# Side chain changes in a minibinder for Yarrowia Urm1

The target was ubiquitin-related modifier 1 (Urm1) from Yarrowia: MQITVEFSGGLETAFDGNKKHVLDVPEGSSVNWLLHHMVETLMPDHKREEGKNIFLQDESVRPGVLVLINDSDWELEGEDQYILQPRDVIIFASTLHGG

The starting design was a 74-residue minibinder: SSSVAEKYRKKIEKLERIIDRFKKFVEEFRELAKELENQDEDGDDALRLIDILQRLIEKYKEKIEKKIKELANN

A model of the two together, with the target as the first chain:
Amino acid sequence: MQITVEFSGGLETAFDGNKKHVLDVPEGSSVNWLLHHMVETLMPDHKREEGKNIFLQDESVRPGVLVLINDSDWELEGEDQYILQPRDVIIFASTLHGG
Amino acid sequence: SSSVAEKYRKKIEKLERIIDRFKKFVEEFRELAKELENQDEDGDDALRLIDILQRLIEKYKEKIEKKIKELANN
């Protein structure tokens, strides 16, 4: 199934500056699966550890990262246990690098 | 019932915390947009996120108001 992921506020630097990604993911995949999938497939091999440190902490997004699932804060949707749906749009944004 | 009222209060508290976090994000994105403008760089993504967050803040305020009314009817 197809989903869209967007990065903003400096998070895109972990993904070679690419702000928008259209991904084909298995049905039944959680956001937690998606986080690790993006690290393994979208971060450059030689920068993967640096990209992980910008984006993740303790196997989930870093504190202070805004996560919107469509038009809802992910805290209302079950956070990283949310099951992805076809044509979902997931926005990850941070200002940790904008200050 | 007491259990229903407590569930409403917890949901209201969660929405209020999300609104407060969104308000902080709006201010931080405003600062980011200023920094990008000062560097003659594109700030359109920051402005788009501000618009989205402000609309969500209003949506969540409406949800809180509705839950308060439902709680008052119990």
């Amino acid at each position: 199934m197809q989903i869209t992921v967007e990065f903003s506020g400096g998070l895109e630097t972990a993904f070679d500056g690419n702000k928008k990604h259209v991904l084909d993911v298995p049905e039944g995949s959680s956001v937690n699966w998606l986080l690790h999938h993006m690290v393994e497939t979208l971060m450059p091999d030689h920068k993967r550890e640096e990209g992980k440190n910008i984006f993740l902490q303790d196997e989930s997004v870093r504190p202070g990262v805004l996560v919107l699932i469509n038009d809802s804060d992910w805290e209302l949707e079950g956070e990283d246990q949310y099951i992805l749906q076809p044509r979902d749009v997931i926005i990850f944004a941070s200002t940790l690098h904008g200050g | 019932s007491s259990s229903v009222a407590e569930k409403y209060r917890k949901k209201i508290e969660k929405l209020e915390r999300i609104i407060d976090r969104f308000k902080k994000f709006v201010e931080e994105f405003r600062e980011l947009a200023k920094e990008l403008e000062n560097q003659d760089e594109d700030g359109d993504d920051a402005l788009r996120l501000i618009d989205i967050l402000q609309r969500l803040i209003e949506k969540y305020k409406e949800k809180i108001e509705k839950k308060i009314k439902e709680l008052a009817n119990n």

The binder laid two helices across a site that included the target's strand residues L66, L68, I91 and A93. Around these lay D71, D73, E75 and L76 on one side, and E6, S8, K19 and T95 elsewhere along the rim. All structures and binding effects here were computed, and none were measured. Each step tested a binder mutation against the baseline, meaning the best design so far.

Step 1. E28Q removed a charge from helix 1, where the glutamate rested against the target's T95. Predicted binding was essentially unchanged, and the baseline stayed. The glutamine added a hydrogen bond to T95, but the binder's F25 lost touch with S94 and T95, so gain and loss may have cancelled.

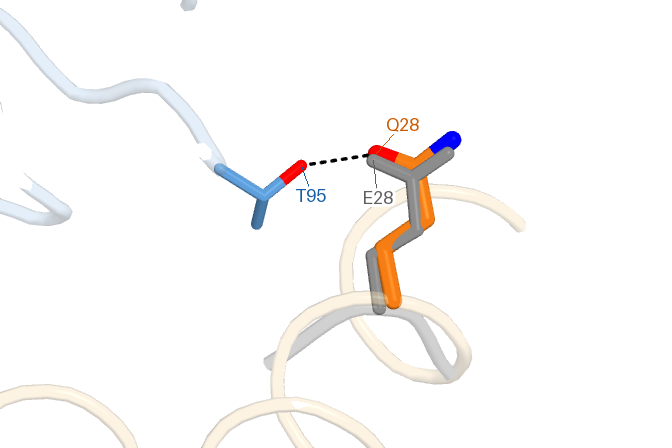
E28Q beside T95, with the old side chain in gray, the new one in orange and the target's residues in blue. Here and below, any dashes link polar atoms that lie close in one sampled model; the text goes by what most predictions agree on, which may be fewer bonds.

Step 2. I18Q replaced a helix 1 isoleucine that lay against the target's D73 and L76. With it in place, computed binding fell. The glutamine hydrogen-bonded to D73 but let go of L76, as did the binder's K14 and L15. A polar bond was probably poor compensation for the nonpolar cover around that leucine.

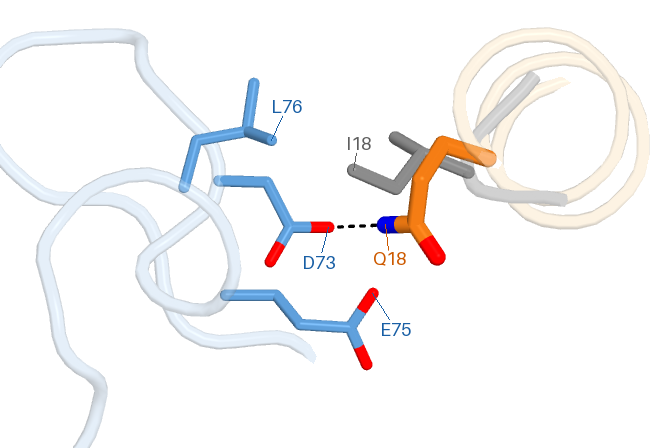
I18Q with the target's D73, E75 and L76.

Step 3. E35Y put an aromatic ring at a helix 1 position that had no stable contact with the target. The binder's engagement was predicted to be preserved, and the baseline stayed. The tyrosine reached the target's H97, while the binder's F25 slipped off S94 and T95. Touching the target's tail apparently brought no net gain.

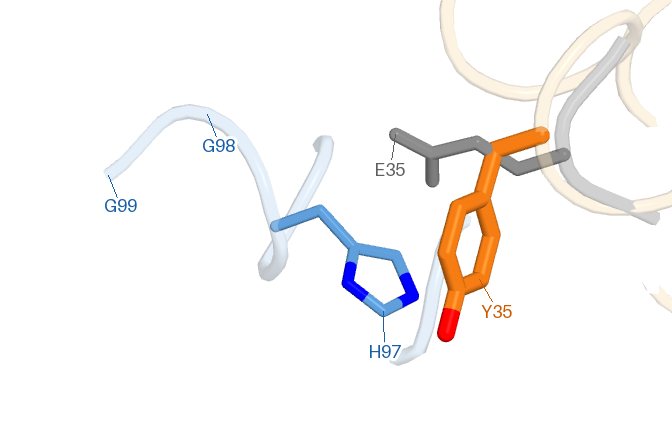
E35Y near the target's H97, G98 and G99.

Step 4. F25A removed a helix 1 ring that sat against the target's L66, S94 and T95. The model said the interface held up about as well, and the baseline stayed. Alanine only grazed L66, but the binder's F29 picked up S94 and may have partly filled in.

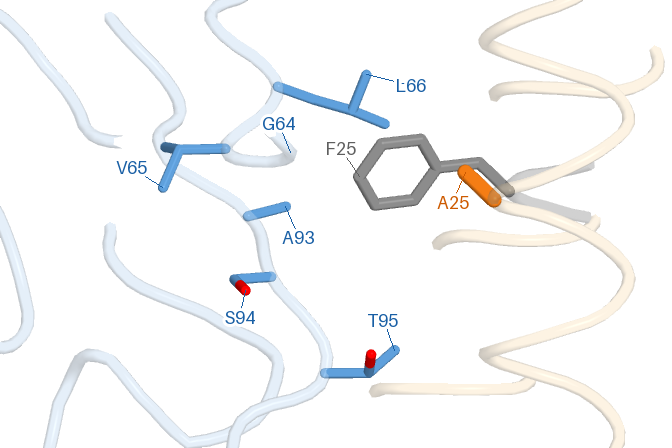
F25A with the target's L66, A93, S94 and T95.

Step 5. L53R introduced a charge on helix 2, where the leucine met the target's L66. The predicted result was a far worse binder. The model could no longer place it reliably on the target, so there were no new contacts to read. A long, charged side chain probably could not be accommodated against this hydrophobic surface.

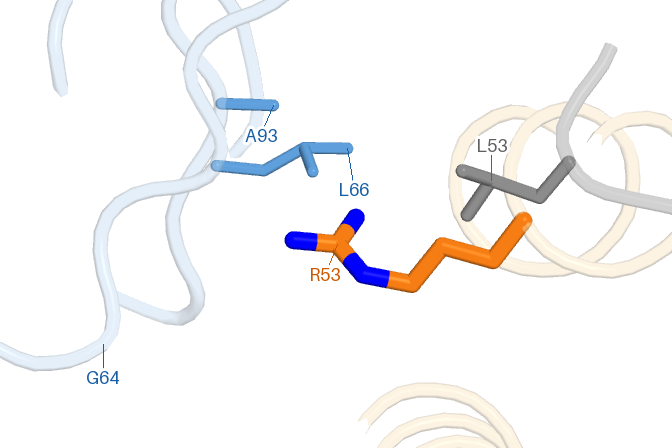
L53R with the target's G64, L66 and A93.

Step 6. R21L replaced the helix 1 arginine that formed salt bridges with the target's D73 and E75. In the model, it impaired binding. Leucine made only glancing contact with L66 and D73, and having no charge, it likely offered little to this acidic patch.

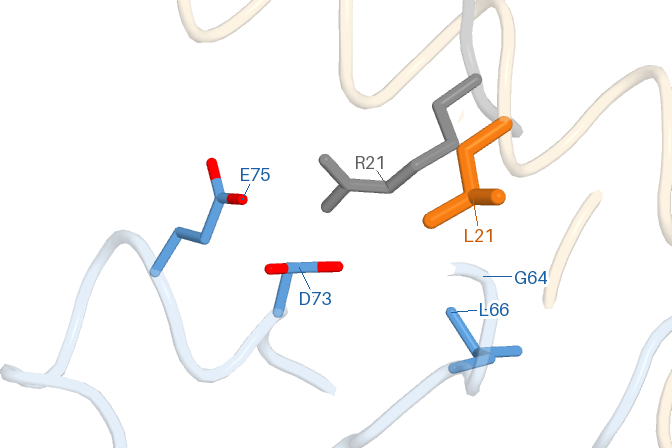
R21L with the target's L66, D73 and E75.

Step 7. D45E lengthened a helix 2 aspartate that leaned on the target's K19 and formed a salt bridge with it. Predicted binding was much the same, and the baseline stayed. Glutamate kept the bridge, and the binder's D42 also paired with K19. A flexible lysine can probably accommodate either length.

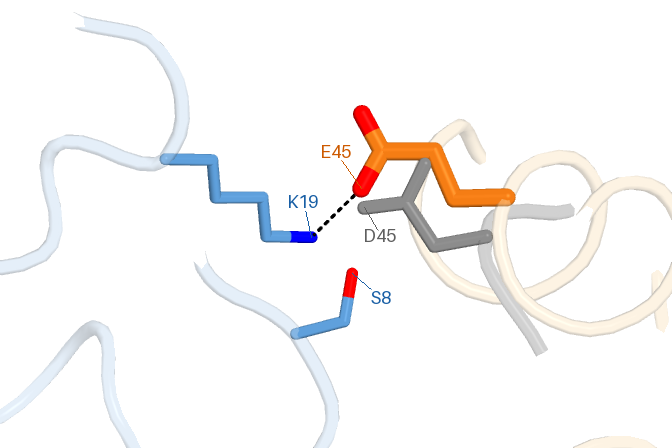
D45E with the target's S8 and K19.

Step 8. Y60L replaced a helix 2 tyrosine that touched the target's L76 and hydrogen-bonded to the backbone of D73. Computed binding fell. Leucine could not make that bond and scarcely reached L76, which probably explained the drop. Elsewhere, the binder's D42 paired with K19 but also came near the like-charged E12.

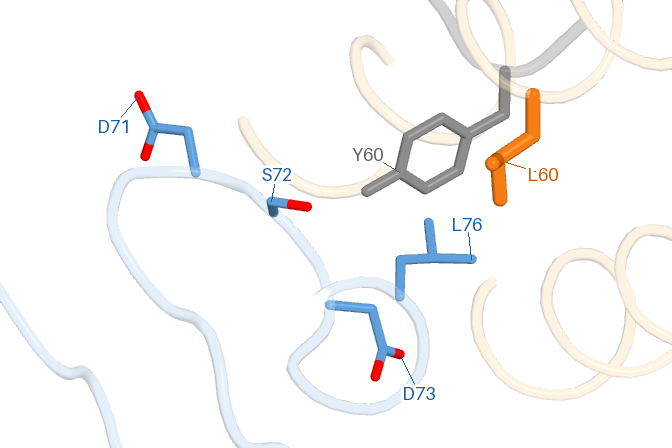
Y60L with the target's D71, S72, D73 and L76.

Step 9. F22L shrank a helix 1 side chain that lay across the target's L66, L68 and D73. Engagement was predicted to hold, and the baseline stayed. Leucine merely brushed L66 and D73, and the binder's F29 took over S94 from F25. The contacts did not explain why losing so much packing cost so little.

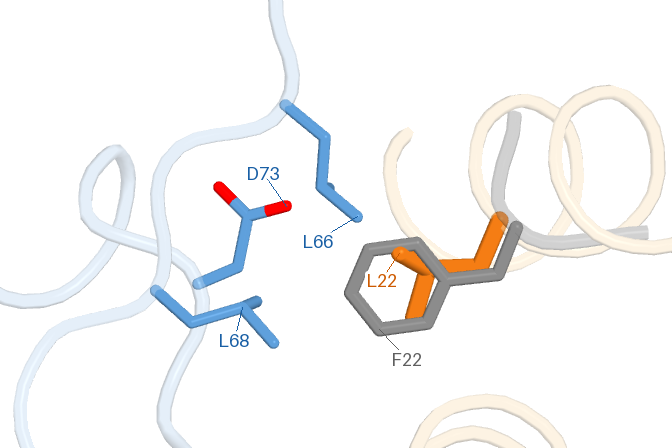
F22L with the target's L66, L68 and D73.

Step 10. F25W enlarged the ring that met the target's L66, S94 and T95. The model said this weakened the interface. Tryptophan lay against G64, V65 and L66 instead, and the binder's F22 and L56 both lost L68. Since alanine had been tolerated here, the likely problem was excess bulk disturbing the neighboring packing.

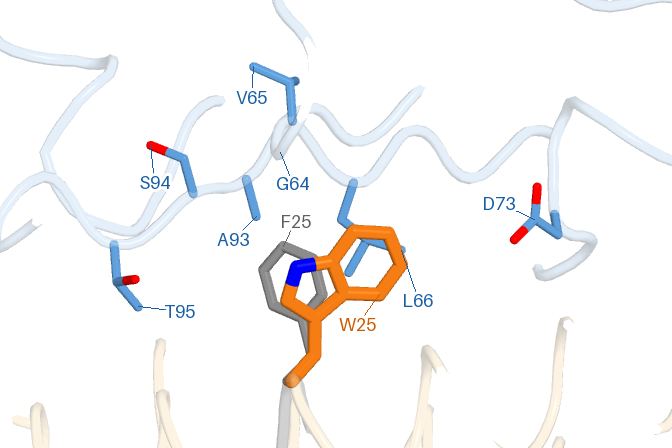
F25W with the target's G64, V65, L66, S94 and T95.

Step 11. Y60V put a short, branched residue in place of the tyrosine that held the target's L76 and D73 backbone. The prediction was a worse binder. Valine lost the hydrogen bond and hardly met L76, while the binder's K14 came away from E75 and L76. The tyrosine may have helped seat that whole end of the interface.

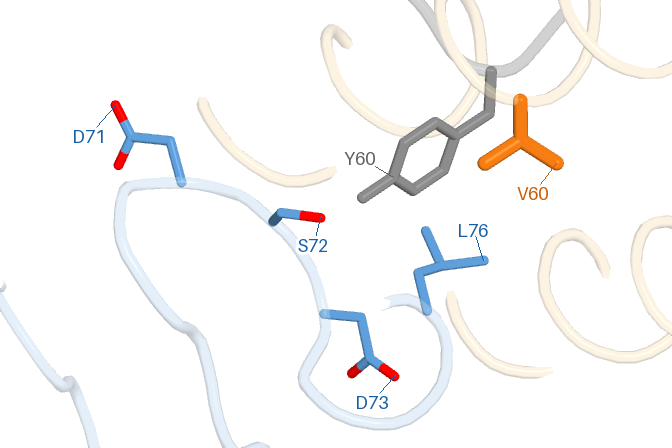
Y60V with the target's D71, S72, D73 and L76.

Step 12. E35F replaced the helix 1 glutamate that had no regular partner on the target. Modelled binding appeared unaffected, and the baseline stayed. Phenylalanine found no lasting contact either, suggesting that this position was too peripheral to matter much.

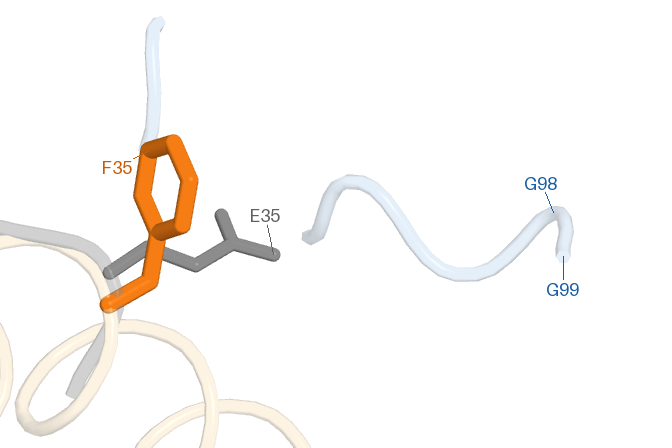
E35F near the target's G98 and G99.

Step 13. D45N neutralized the aspartate paired with the target's K19. Predicted binding was essentially unchanged, and the baseline stayed. Asparagine only skimmed S8 and K19, but the binder's D42 formed a salt bridge with the lysine, possibly standing in for the lost one.

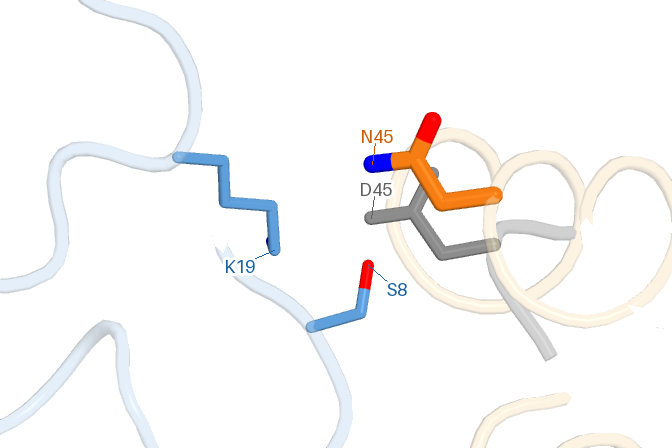
D45N with the target's S8 and K19.

Step 14. E28R reversed the charge of the residue resting against the target's T95. Computed binding rose, and this design became the baseline. Arginine touched the same threonine, so the contacts did not explain the gain. Because neutral glutamine had made little difference, the positive charge or longer reach may have mattered, the former plausibly suiting an acidic target.

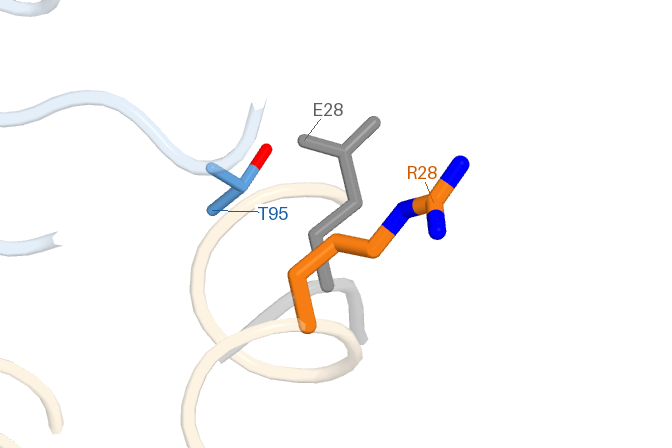
E28R beside the target's T95.

Step 15. Y60M, made on the baseline carrying R28, put a flexible chain in place of the tyrosine that contacted the target's D73 backbone and L76. Engagement was predicted to suffer. Methionine kept no stable contact with the target. Like leucine and valine, it lacked both the ring and the hydroxyl, so these steps could not tell which mattered more.

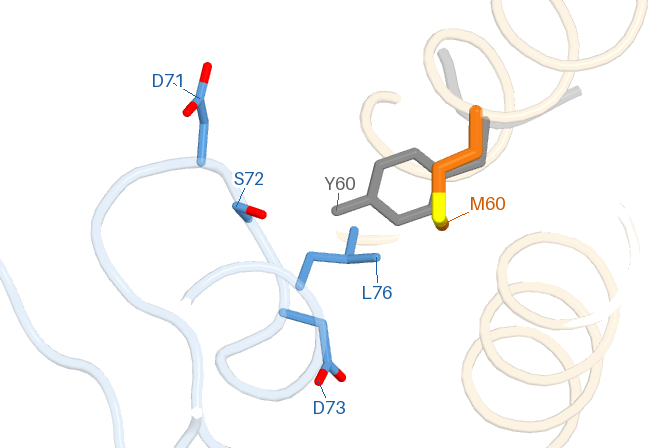
Y60M with the target's D71, S72, D73 and L76.

Step 16. L49M changed a helix 2 leucine that only lightly touched the target's S8, I91 and A93. In the model, it enhanced binding, and it joined R28 in the baseline. Methionine settled against S8 and I91. Its longer, unbranched side chain probably closed a gap while keeping the position nonpolar.

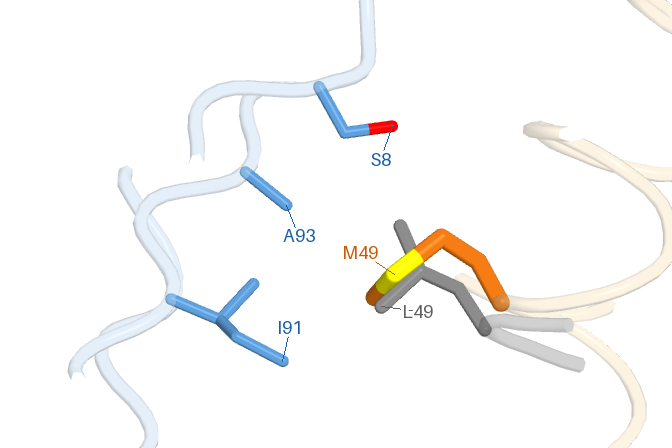
L49M with the target's S8, I91 and A93.

The best design carried E28R and L49M, and its confidently modelled interface was predicted to improve on the start: SSSVAEKYRKKIEKLERIIDRFKKFVERFRELAKELENQDEDGDDALRMIDILQRLIEKYKEKIEKKIKELANN

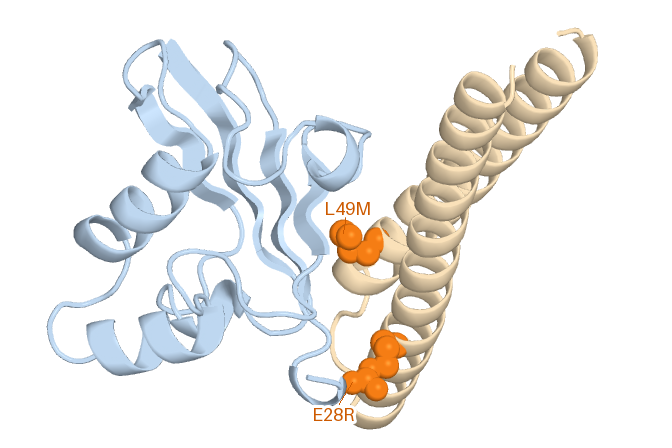
The final complex, with the target in pale blue, the binder in pale orange and the side chains that differ from the start as orange spheres.

Overall, the predictions favored a hydrophobic center with well-matched polar contacts around it. On the binder, that meant leucine at 53 against the target's L66, methionine at 49 reaching S8 and I91, and nonpolar isoleucine at 18 covering L76. They also favored arginine at 21 for the target's D73 and E75, arginine at 28 beside T95, and tyrosine at 60 to both touch L76 and hydrogen-bond to the D73 backbone.

Binder positions 22 and 25 each tolerated a smaller nonpolar residue, and the changes tried at 35 and 45 made little predicted difference. The changes to avoid, by these predictions, were arginine at 53 above all, followed by glutamine at 18, loss of the charge at 21, an oversized ring at 25, and aliphatic replacements for Y60.